Designing an antibody against an archaeal peptidyl-tRNA hydrolase

The starting design is an antibody Fv that sits against a helix and neighboring strand of archaeal peptidyl-tRNA hydrolase. No binder here has been made or assayed, so all structures and outcomes are predictions.

Target: MKQAIVARRDLGMGEGKLAAQVAHASLSAYEDTGRRARTEWKGSGQKKVVLGADSESQLFELADKADTQGVPYAVVRDAGHTELEPGTVTALAVGPGSETLIDRVTGELPLY

Starting design: VH: EVQLQQSGTVLARPGASVKMSCEASGYTFTGRKIHWVKQRPGQGLEWIGAINAKYGLISYIQKFKGKAKLTAVTSTTSVYMELSSLTNEDSAVYYCTLGLSEDQRDYWGQGTLVTVSA VL: EIVLTQSPVTLSVTPGDSVSLSCRASRDIKDSLHWFQQTSHESPRLLIKYASTLQSGIPSRFSGSGSGTDFTLSINSVETEDFGMYFCQQIYSGKITFGGGTKLEIK

Folding the sequences together gives this model.
């Protein structure tokens, strides 16, 4: 079981901002995940990997792939309390789910 | 239990437009794509496209760009497909589907029959 | 655009025969291929997901194999309810495609 969180490397977010966006994405995708998967992921240590993407279009391509394969996901936008423009897409979380299922979506993306 | 209910049979003339619906019941499907598939009598299945109302994502296969238009109302569980400039080649059954859901089951509507005749 | 080519187009068999249906992809799609059955005037039914995983409720006489570009659906000892259309579907991309189908008919 793992959750993959894809954050926009191209935005140059500071460490605190990145951490907050990753946390928002993780929670939002978890809230859309069924009870069996939630319980299993929590019981196995809530494994997370943070991966990098280089554009908004890359994030939406991955979101589209997750959707087509029936994997829970969430896209996160910045609320506008930072130097980023309001509504800026910052992160995508995929899962939690089995590692095989998550890898079909985020496969060969590099770590952030 | 998820169910997809589609609108009823349509009889249309060439050159007209038709709008059909797909409504999910059993739980809210906002946040998931609804896919549309065409099947002519005795023929195979053709993917038309899909719409995700939550994120505003719409995609079509190239053949159906300009032929099909997918819409949804974000406050409802319904999506719509409009076919324009109808010809007899548009006579088919049109299915909506969620594809494979989180529970690893597939869900399909019952189909909408469209017949185009002069 | 990913093209799926199914063969044969039609397969005529007697109940009890064992058969194999082929699906060939125009590019590497890993294991991202599903098999569907459509009998009579009903919506398609999922048989095999991700090339080889048997869907819950599907008889064990159905099996799938392959990866990359070449995929096979096998039916061991065809039963009368198995006659109908079989389609492969790729889900490797956000745009889905189907093969042209194989008709399994009684000889």
């Amino acid at each position: 079981m793992k959750q993959a969180i894809v954050a926009r490397r191209d935005l140059g977010m500071g460490e605190g901002k990145l951490a907050a966006q990753v946390a928002h994405a993780s929670l939002s995708a978890y809230e859309d995940t069924g009870r069996r998967a939630r319980t299993e992921w929590k019981g196995s240590g809530q494994k997370k990997v943070v991966l990098g993407a280089d554009s908004e279009s890359q994030l939406f391509e991955l979101a589209d792939k997750a959707d087509t394969q029936g994997v829970p996901y969430a896209v996160v936008r910045d609320a506008g309390h930072t130097e980023l423009e309001p509504g800026t897409v910052t992160a995508l979380a995929v899962g939690p789910g089995s590692e095989t299922l998550i890898d079909r979506v985020t496969g060969e993306l590099p770590l952030y | 239990e998820v169910q997809l209910q589609q609108s009823g049979t349509v009889l249309a003339r060439p050159g007209a437009s038709v709008k059909m619906s797909c409504e999910a019941s059993g739980y809210t499907f906002t946040g998931r794509k609804i896919h549309w598939v065409k099947q002519r009598p005795g023929q195979g299945l053709e993917w038309i496209g899909a719409i995700n109302a939550k994120y505003g994502l719409i995609s079509y296969i190239q053949k159906f760009k300009g032929k099909a238009k997918l819409t949804a109302v974000t406050s409802t569980t319904s999506v719509y497909m409009e076919l324009s400039s109808l010809t007899n080649e548009d006579s088919a059954v049109y299915y909506c589907t969620l594809g494979l859901s989180e529970d690893q089951r597939d869900y399909w509507g019952q189909g909408t029959l469209v017949t185009v005749s002069a | 655009e990913i093209v799926l080519t199914q063969s044969p187009v039609t397969l005529s068999v007697t109940p009890g025969d064992s058969v194999s249906l082929s699906c060939r992809a125009s590019r590497d799609i890993k294991d991202s291929l599903h098999w569907f059955q459509q009998t009579s005037h009903e919506s398609p039914r999922l048989l095999i997901k991700y090339a080889s995983t048997l869907q819950s409720g599907i008889p064990s006489r159905f099996s799938g194999s392959g990866s990359g570009t070449d995929f096979t659906l096998s039916i061991n000892s065809v039963e009368t309810e198995d006659f109908g259309m079989y389609f492969c579907q790729q889900i490797y991309s956000g745009k889905i495609t189907f093969g042209g189908g194989t008709k399994l008919e009684i000889k």

Binder residues carry H: (heavy) or L: (light) and are numbered sequentially along each chain; target residues have no prefix. The heavy chain spans helix residues Phe60 to Thr68 and strand residues Tyr73 and Val75, and reaches Asp32. The light chain meets Thr68, Gln69 and Arg104. Each design modifies the best design so far and is compared with it. Edits are discarded unless described as kept.

H:Asn52 hydrogen-bonds to Asp67 and Tyr73, while H:Tyr55 lies against Tyr73 and Val75 and bonds to the latter's backbone. What do H:Asn52Val and H:Tyr55Met do?

Result: The design is far less likely to bind, by the model, and has no reliable placement. Neither new side chain can reproduce the old hydrogen bonds, a possible cause.

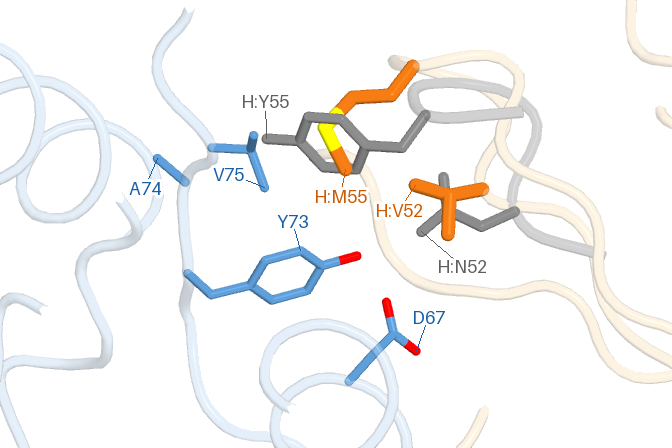
H:Asn52Val and H:Tyr55Met near Asp67, Tyr73 and Val75, with old side chains gray, new ones orange and target residues blue. Each close-up shows one of several predicted models, with close polar atoms joined by dashes; the text goes by what most predictions agree on, which may be fewer bonds.

L:Ser32 grazes Gln69, and L:Ile96 rests on Thr68. How do L:Ser32Thr and L:Ile96His fare?

Result: This is a much poorer predicted binder. Both positions keep their partners, and H:Lys33 loses a hydrogen bond to Thr68, but the contacts hardly explain so large a drop.

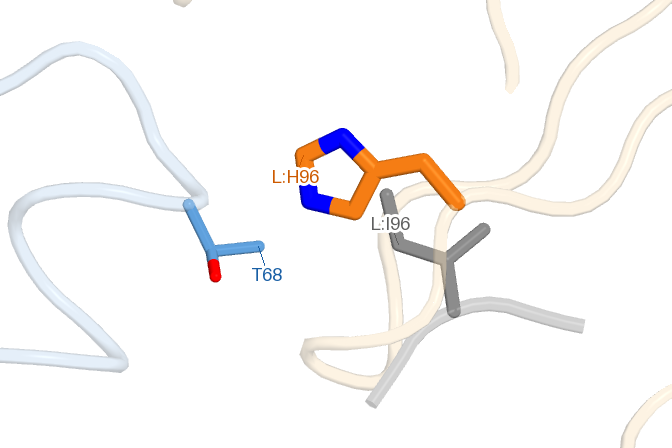
L:Ile96His beside Thr68.

H:Glu102 only brushes Gly70. What if H:Glu102His accompanies L:Ile96Thr, at the Thr68 contact?

Result: The pair is expected to enhance affinity, and both edits are kept. H:His102 lies against Pro72 and forms a backbone-to-backbone hydrogen bond with Gly70, while L:Thr96 touches Thr68 lightly. The ring plausibly suits this loop, though either edit could be responsible.

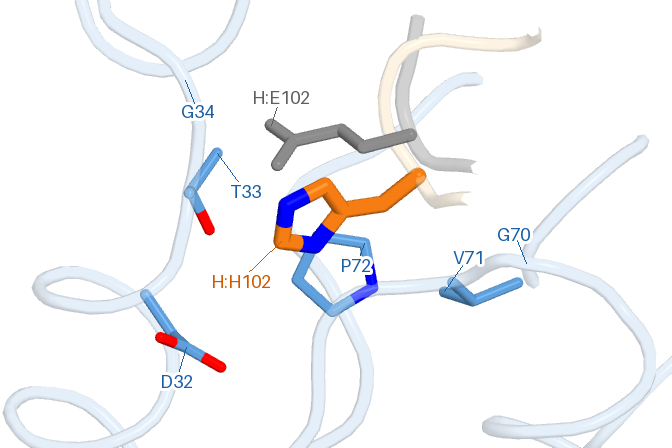
H:Glu102His near Gly70, Val71 and Pro72.

L:Asp31 forms a salt bridge with Arg104. What follows from L:Asp31Glu together with H:Asn52Val, at the link to Asp67 and Tyr73?

Result: The combination is predicted to be very damaging, leaving the pose uncertain. Both designs containing H:Val52 behave this way, suggesting that the asparagine's polar amide matters.

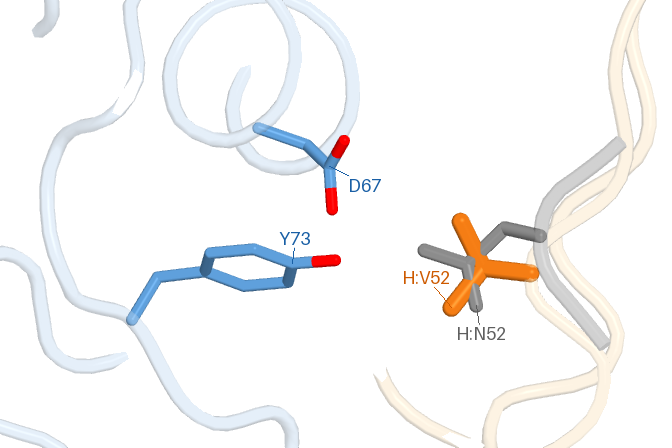
H:Asn52Val beside Asp67 and Tyr73.

H:Arg32 skims Asp67, Val71 and Tyr73. How does H:Arg32Gly do alongside L:Asp31Glu, at the Arg104 bridge?

Result: These edits are expected to reduce affinity. L:Glu31 finds no lasting partner, and H:Gly31 loses its backbone bond to Tyr73. Glutamate keeps the charge but may be too long for the bridge.

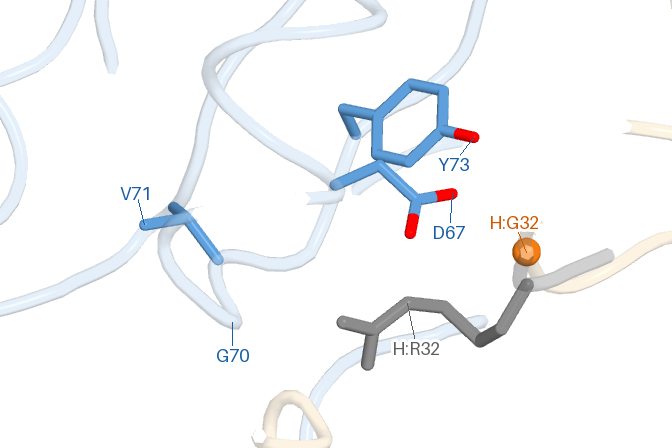
H:Arg32Gly near Asp67, Val71 and Tyr73.

H:His102 engages Gly70 and Pro72, and L:Thr96 just reaches Thr68. What about H:His102Met with L:Thr96Gly?

Result: The change is computed to be unfavorable. Methionine still covers Pro72, but the Gly70 bond disappears, and glycine leaves Thr68. Either loss could loosen the fit.

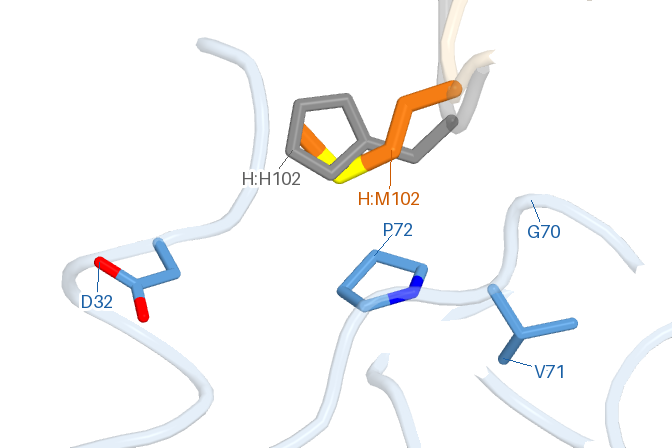
H:His102Met near Gly70 and Pro72.

H:Leu100 lightly touches Asp67 and Gly70, and H:Ser101 grazes Gly70. What comes of H:Leu100Ile and H:Ser101Pro?

Result: They are predicted to be tolerated, with no clear gain, and are not kept. Both remain marginal contacts. Extra packing by H:His102 on Gly70 and Leu101 may offset the loss of H:Gly31's bond to Tyr73.

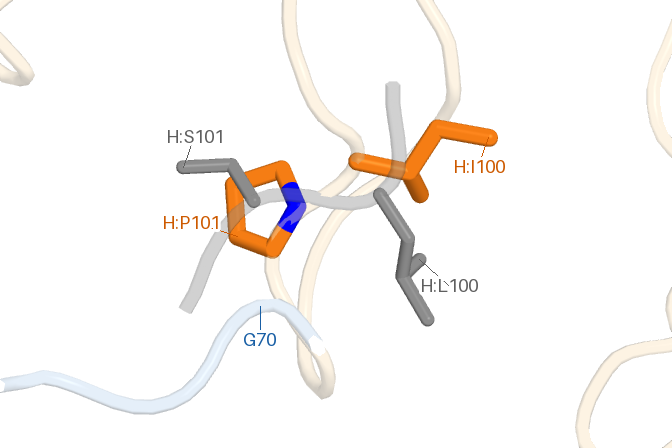
H:Leu100Ile and H:Ser101Pro beside Gly70.

H:Lys33 lies along Asp64 and Asp67, salt-bridging the former and hydrogen-bonding to Thr68. L:Ile91 touches Thr68 and bonds to Gln69 through its backbone. What do H:Lys33Met and L:Ile91Thr bring?

Result: This is a better predicted binder, and both edits are kept. Methionine retains the packing and a backbone bond to Asp67, so the positive charge seems dispensable. Threonine adds a hydrogen bond to Gln69, and H:His35 gains one to Asp67, which H:Asn52 releases. These gains may outweigh the lost bonds, but neither edit is isolated.

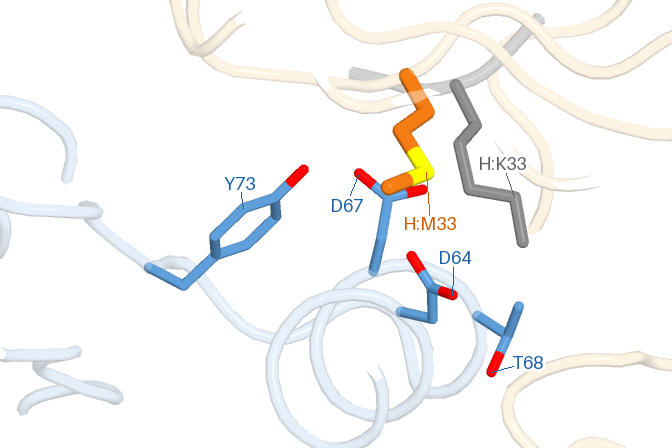
H:Lys33Met near Asp64, Asp67 and Thr68.

H:Leu100 now rests on Gln69, while L:Tyr50 bonds to that residue's backbone and leans on Arg104. How do H:Leu100Gln and L:Tyr50Gln compare?

Result: The design is less likely to bind, by the model. H:Gln100 drifts out of contact, L:Gln50 merely brushes Gln69, and H:His102 loses packing. Flexible polar side chains apparently cover this patch less well.

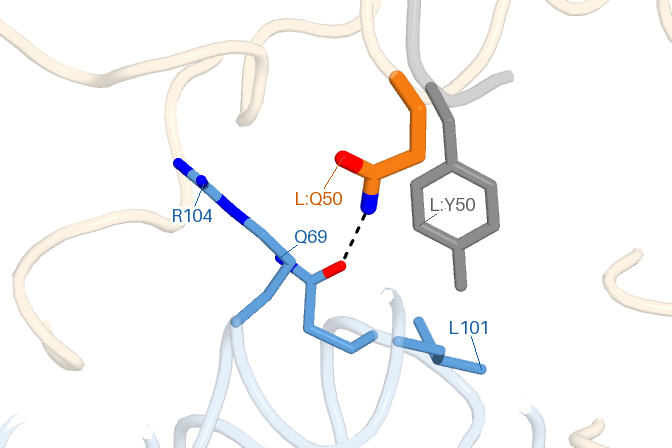
L:Tyr50Gln near Gln69, Leu101 and Arg104.

L:Gly94 skims Asp64, Lys65 and Thr68, and L:Thr96 now sits against Thr68. What is the effect of L:Gly94Ser with L:Thr96Asp?

Result: They are expected to reduce affinity sharply. Serine reaches Glu61, but aspartate lands near Asp64, where like charges probably repel. H:His35 also loses its bond to Asp67.

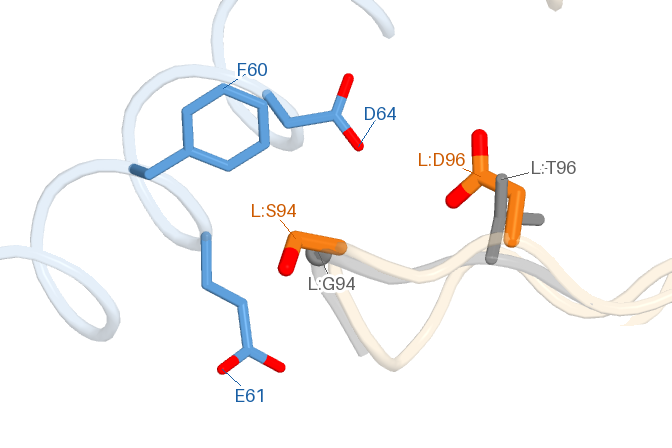
L:Gly94Ser and L:Thr96Asp near Glu61 and Asp64, with the old binder overlaid on the new pose.

H:Gly31 has only faint contact with Asp32 and Tyr73. What happens with H:Gly31Lys and L:Gly94Arg, which replaces the glycine beside Asp64, Lys65 and Thr68?

Result: The pair is computed to be unfavorable. Lysine salt-bridges Asp32, and arginine bridges Glu61 and Asp64. However, H:Lys54 loses Asp32, while L:Tyr92 and L:Ser93 lose bonds to Glu108 and Thr68. The new contacts seem to displace useful ones.

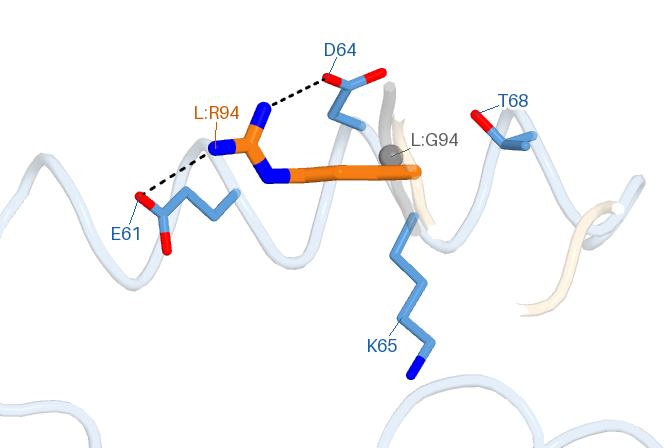
L:Gly94Arg near Glu61, Asp64, Lys65 and Thr68.

H:Leu100 and L:Tyr50 both contact Gln69, and the tyrosine also meets Arg104. Where do H:Leu100Asp and L:Tyr50Glu lead?

Result: This is a far poorer predicted binder, with no dependable pose. Although Arg104 is positive, acids probably cannot replace the leucine and aromatic surfaces.

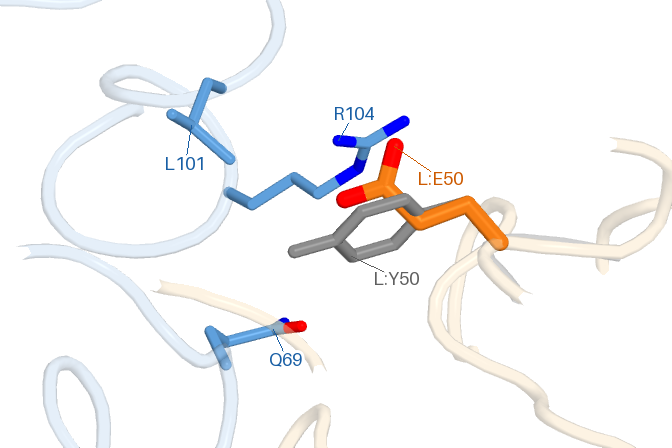
L:Tyr50Glu near Gln69, Leu101 and Arg104, overlaid on the earlier pose.

L:Asp31 pairs with Arg104, and L:Thr91 packs against Thr68 and bonds to Gln69. What of L:Asp31Phe with L:Thr91Ile?

Result: The edits are predicted to be severely damaging, and the model cannot place the binder with confidence. Earlier designs docked with L:Ile91, so suspicion falls more on removing the aspartate's charge.

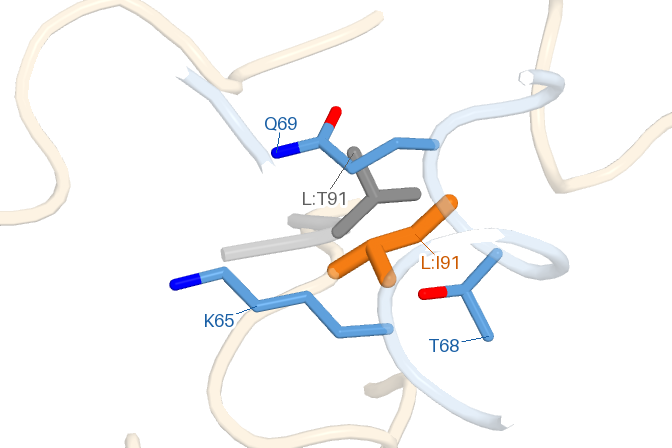
L:Thr91Ile near Thr68 and Gln69, overlaid on the earlier pose.

H:Gly31 borders Asp32 and Tyr73, and L:Thr96 touches Thr68. How does the design respond to H:Gly31Leu and L:Thr96Lys?

Result: It is less likely to bind, by the model. Leucine meets Asp32 and lysine salt-bridges Asp64, but the pose shifts, separating H:His35 from Asp67 and H:Leu100 from Gln69. The larger side chains may crowd the interface.

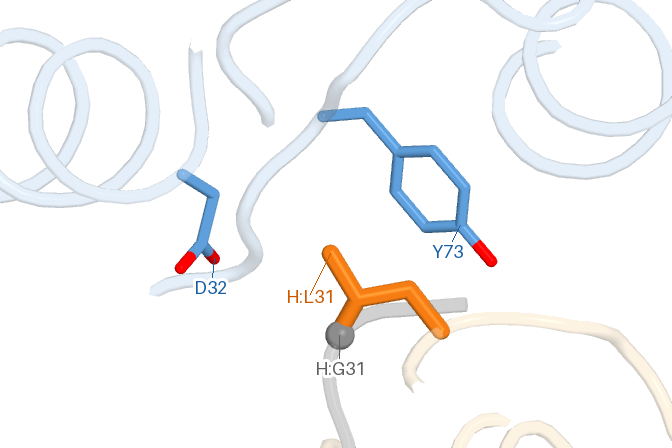
H:Gly31Leu near Asp32 and Tyr73.

H:Met33 lies over Asp64 and Asp67, and L:Ser93's backbone bonds to Thr68. What do H:Met33Asp and L:Ser93Leu change?

Result: The outcome is computed to be strongly unfavorable. The binder docks differently, with aspartate at Ser57 and leucine at Leu11, Glu83 and Leu84. Repulsion from Asp64 and Asp67 plausibly drives it away.

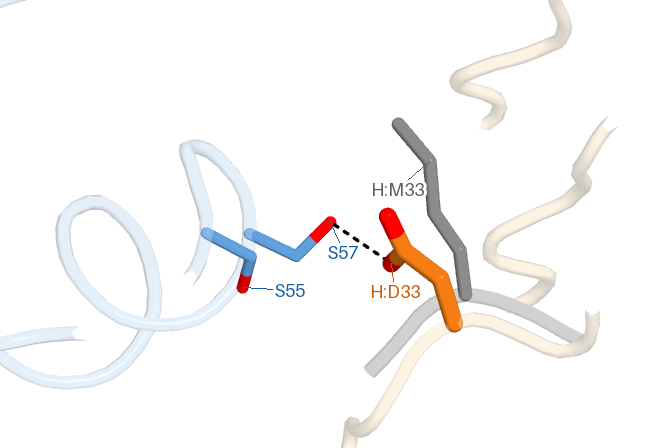
H:Met33Asp near Ser55 and Ser57, with the old binder overlaid on the new pose.

H:Leu100 covers Gln69, and L:Tyr50 bonds to its backbone while lying against Arg104. How do H:Leu100Asn and L:Tyr50Phe perform?

Result: They are expected to reduce affinity. Phenylalanine packs against Gln69 and Arg104 but lacks the hydroxyl for the bond, and asparagine only grazes Asp67 and Gly70. Both changes probably weaken the hold around Gln69.

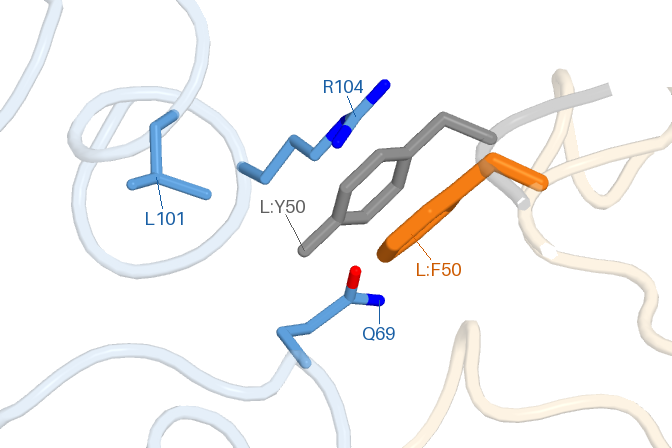
L:Tyr50Phe near Gln69, Leu101 and Arg104.

L:Tyr92 hydrogen-bonds to Glu108 and, through its backbone, to Lys65, while L:Asp31 bridges Arg104. What about L:Asp31Ser with L:Tyr92Lys?

Result: The design is much less likely to bind, by the model, and lacks a trustworthy pose. Removing an acid and adding a base near Lys65 and Arg104 may spoil the charge match.

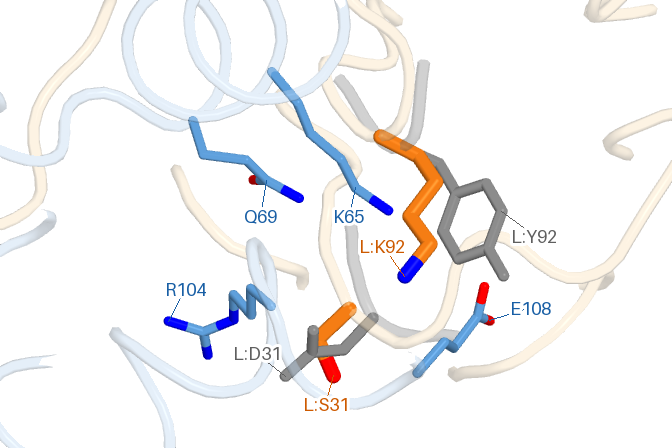
L:Asp31Ser and L:Tyr92Lys near Lys65, Arg104 and Glu108, overlaid on the earlier pose.

The best design overall carries H:Lys33Met, H:Glu102His, L:Ile91Thr and L:Ile96Thr. It is a far better predicted binder than the start, with a confidently modelled interface.

Final design: VH: EVQLQQSGTVLARPGASVKMSCEASGYTFTGRMIHWVKQRPGQGLEWIGAINAKYGLISYIQKFKGKAKLTAVTSTTSVYMELSSLTNEDSAVYYCTLGLSHDQRDYWGQGTLVTVSA VL: EIVLTQSPVTLSVTPGDSVSLSCRASRDIKDSLHWFQQTSHESPRLLIKYASTLQSGIPSRFSGSGSGTDFTLSINSVETEDFGMYFCQQTYSGKTTFGGGTKLEIK

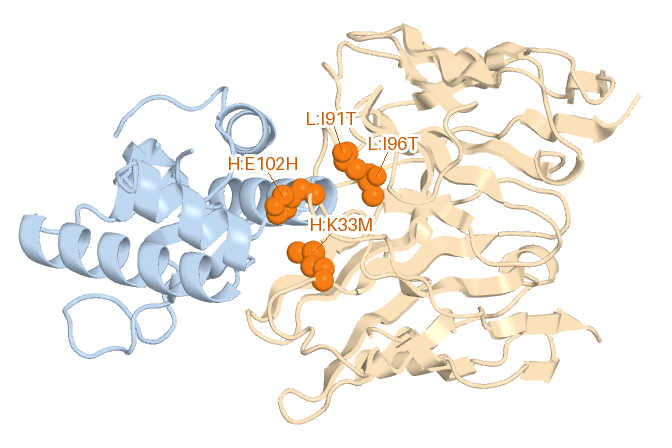
The final complex, with the target pale blue, the binder pale orange and side chains that differ from the start as orange spheres.

Because the edits came in pairs, preferences at single positions are inferences. Along the target's helix, the predictions favor neutral H:Met33 over Asp64 and Asp67, with H:Arg32 and H:His35 as polar partners for Asp67. Around Thr68 and Gln69, they favor small threonines at L:91 and L:96, a hydrophobic residue at H:100 and tyrosine's ring and hydroxyl at L:50. H:His102 suits the Gly70 to Pro72 loop, H:Asn52 and H:Tyr55 hold the strand, short acidic L:Asp31 matches Arg104, and L:Tyr92 bonds to Glu108.

The predictions disfavor acids facing Asp64 and Asp67, polar replacements for H:Leu100, and long side chains at H:31, L:94 or L:96, where even new salt bridges come with the loss of established contacts.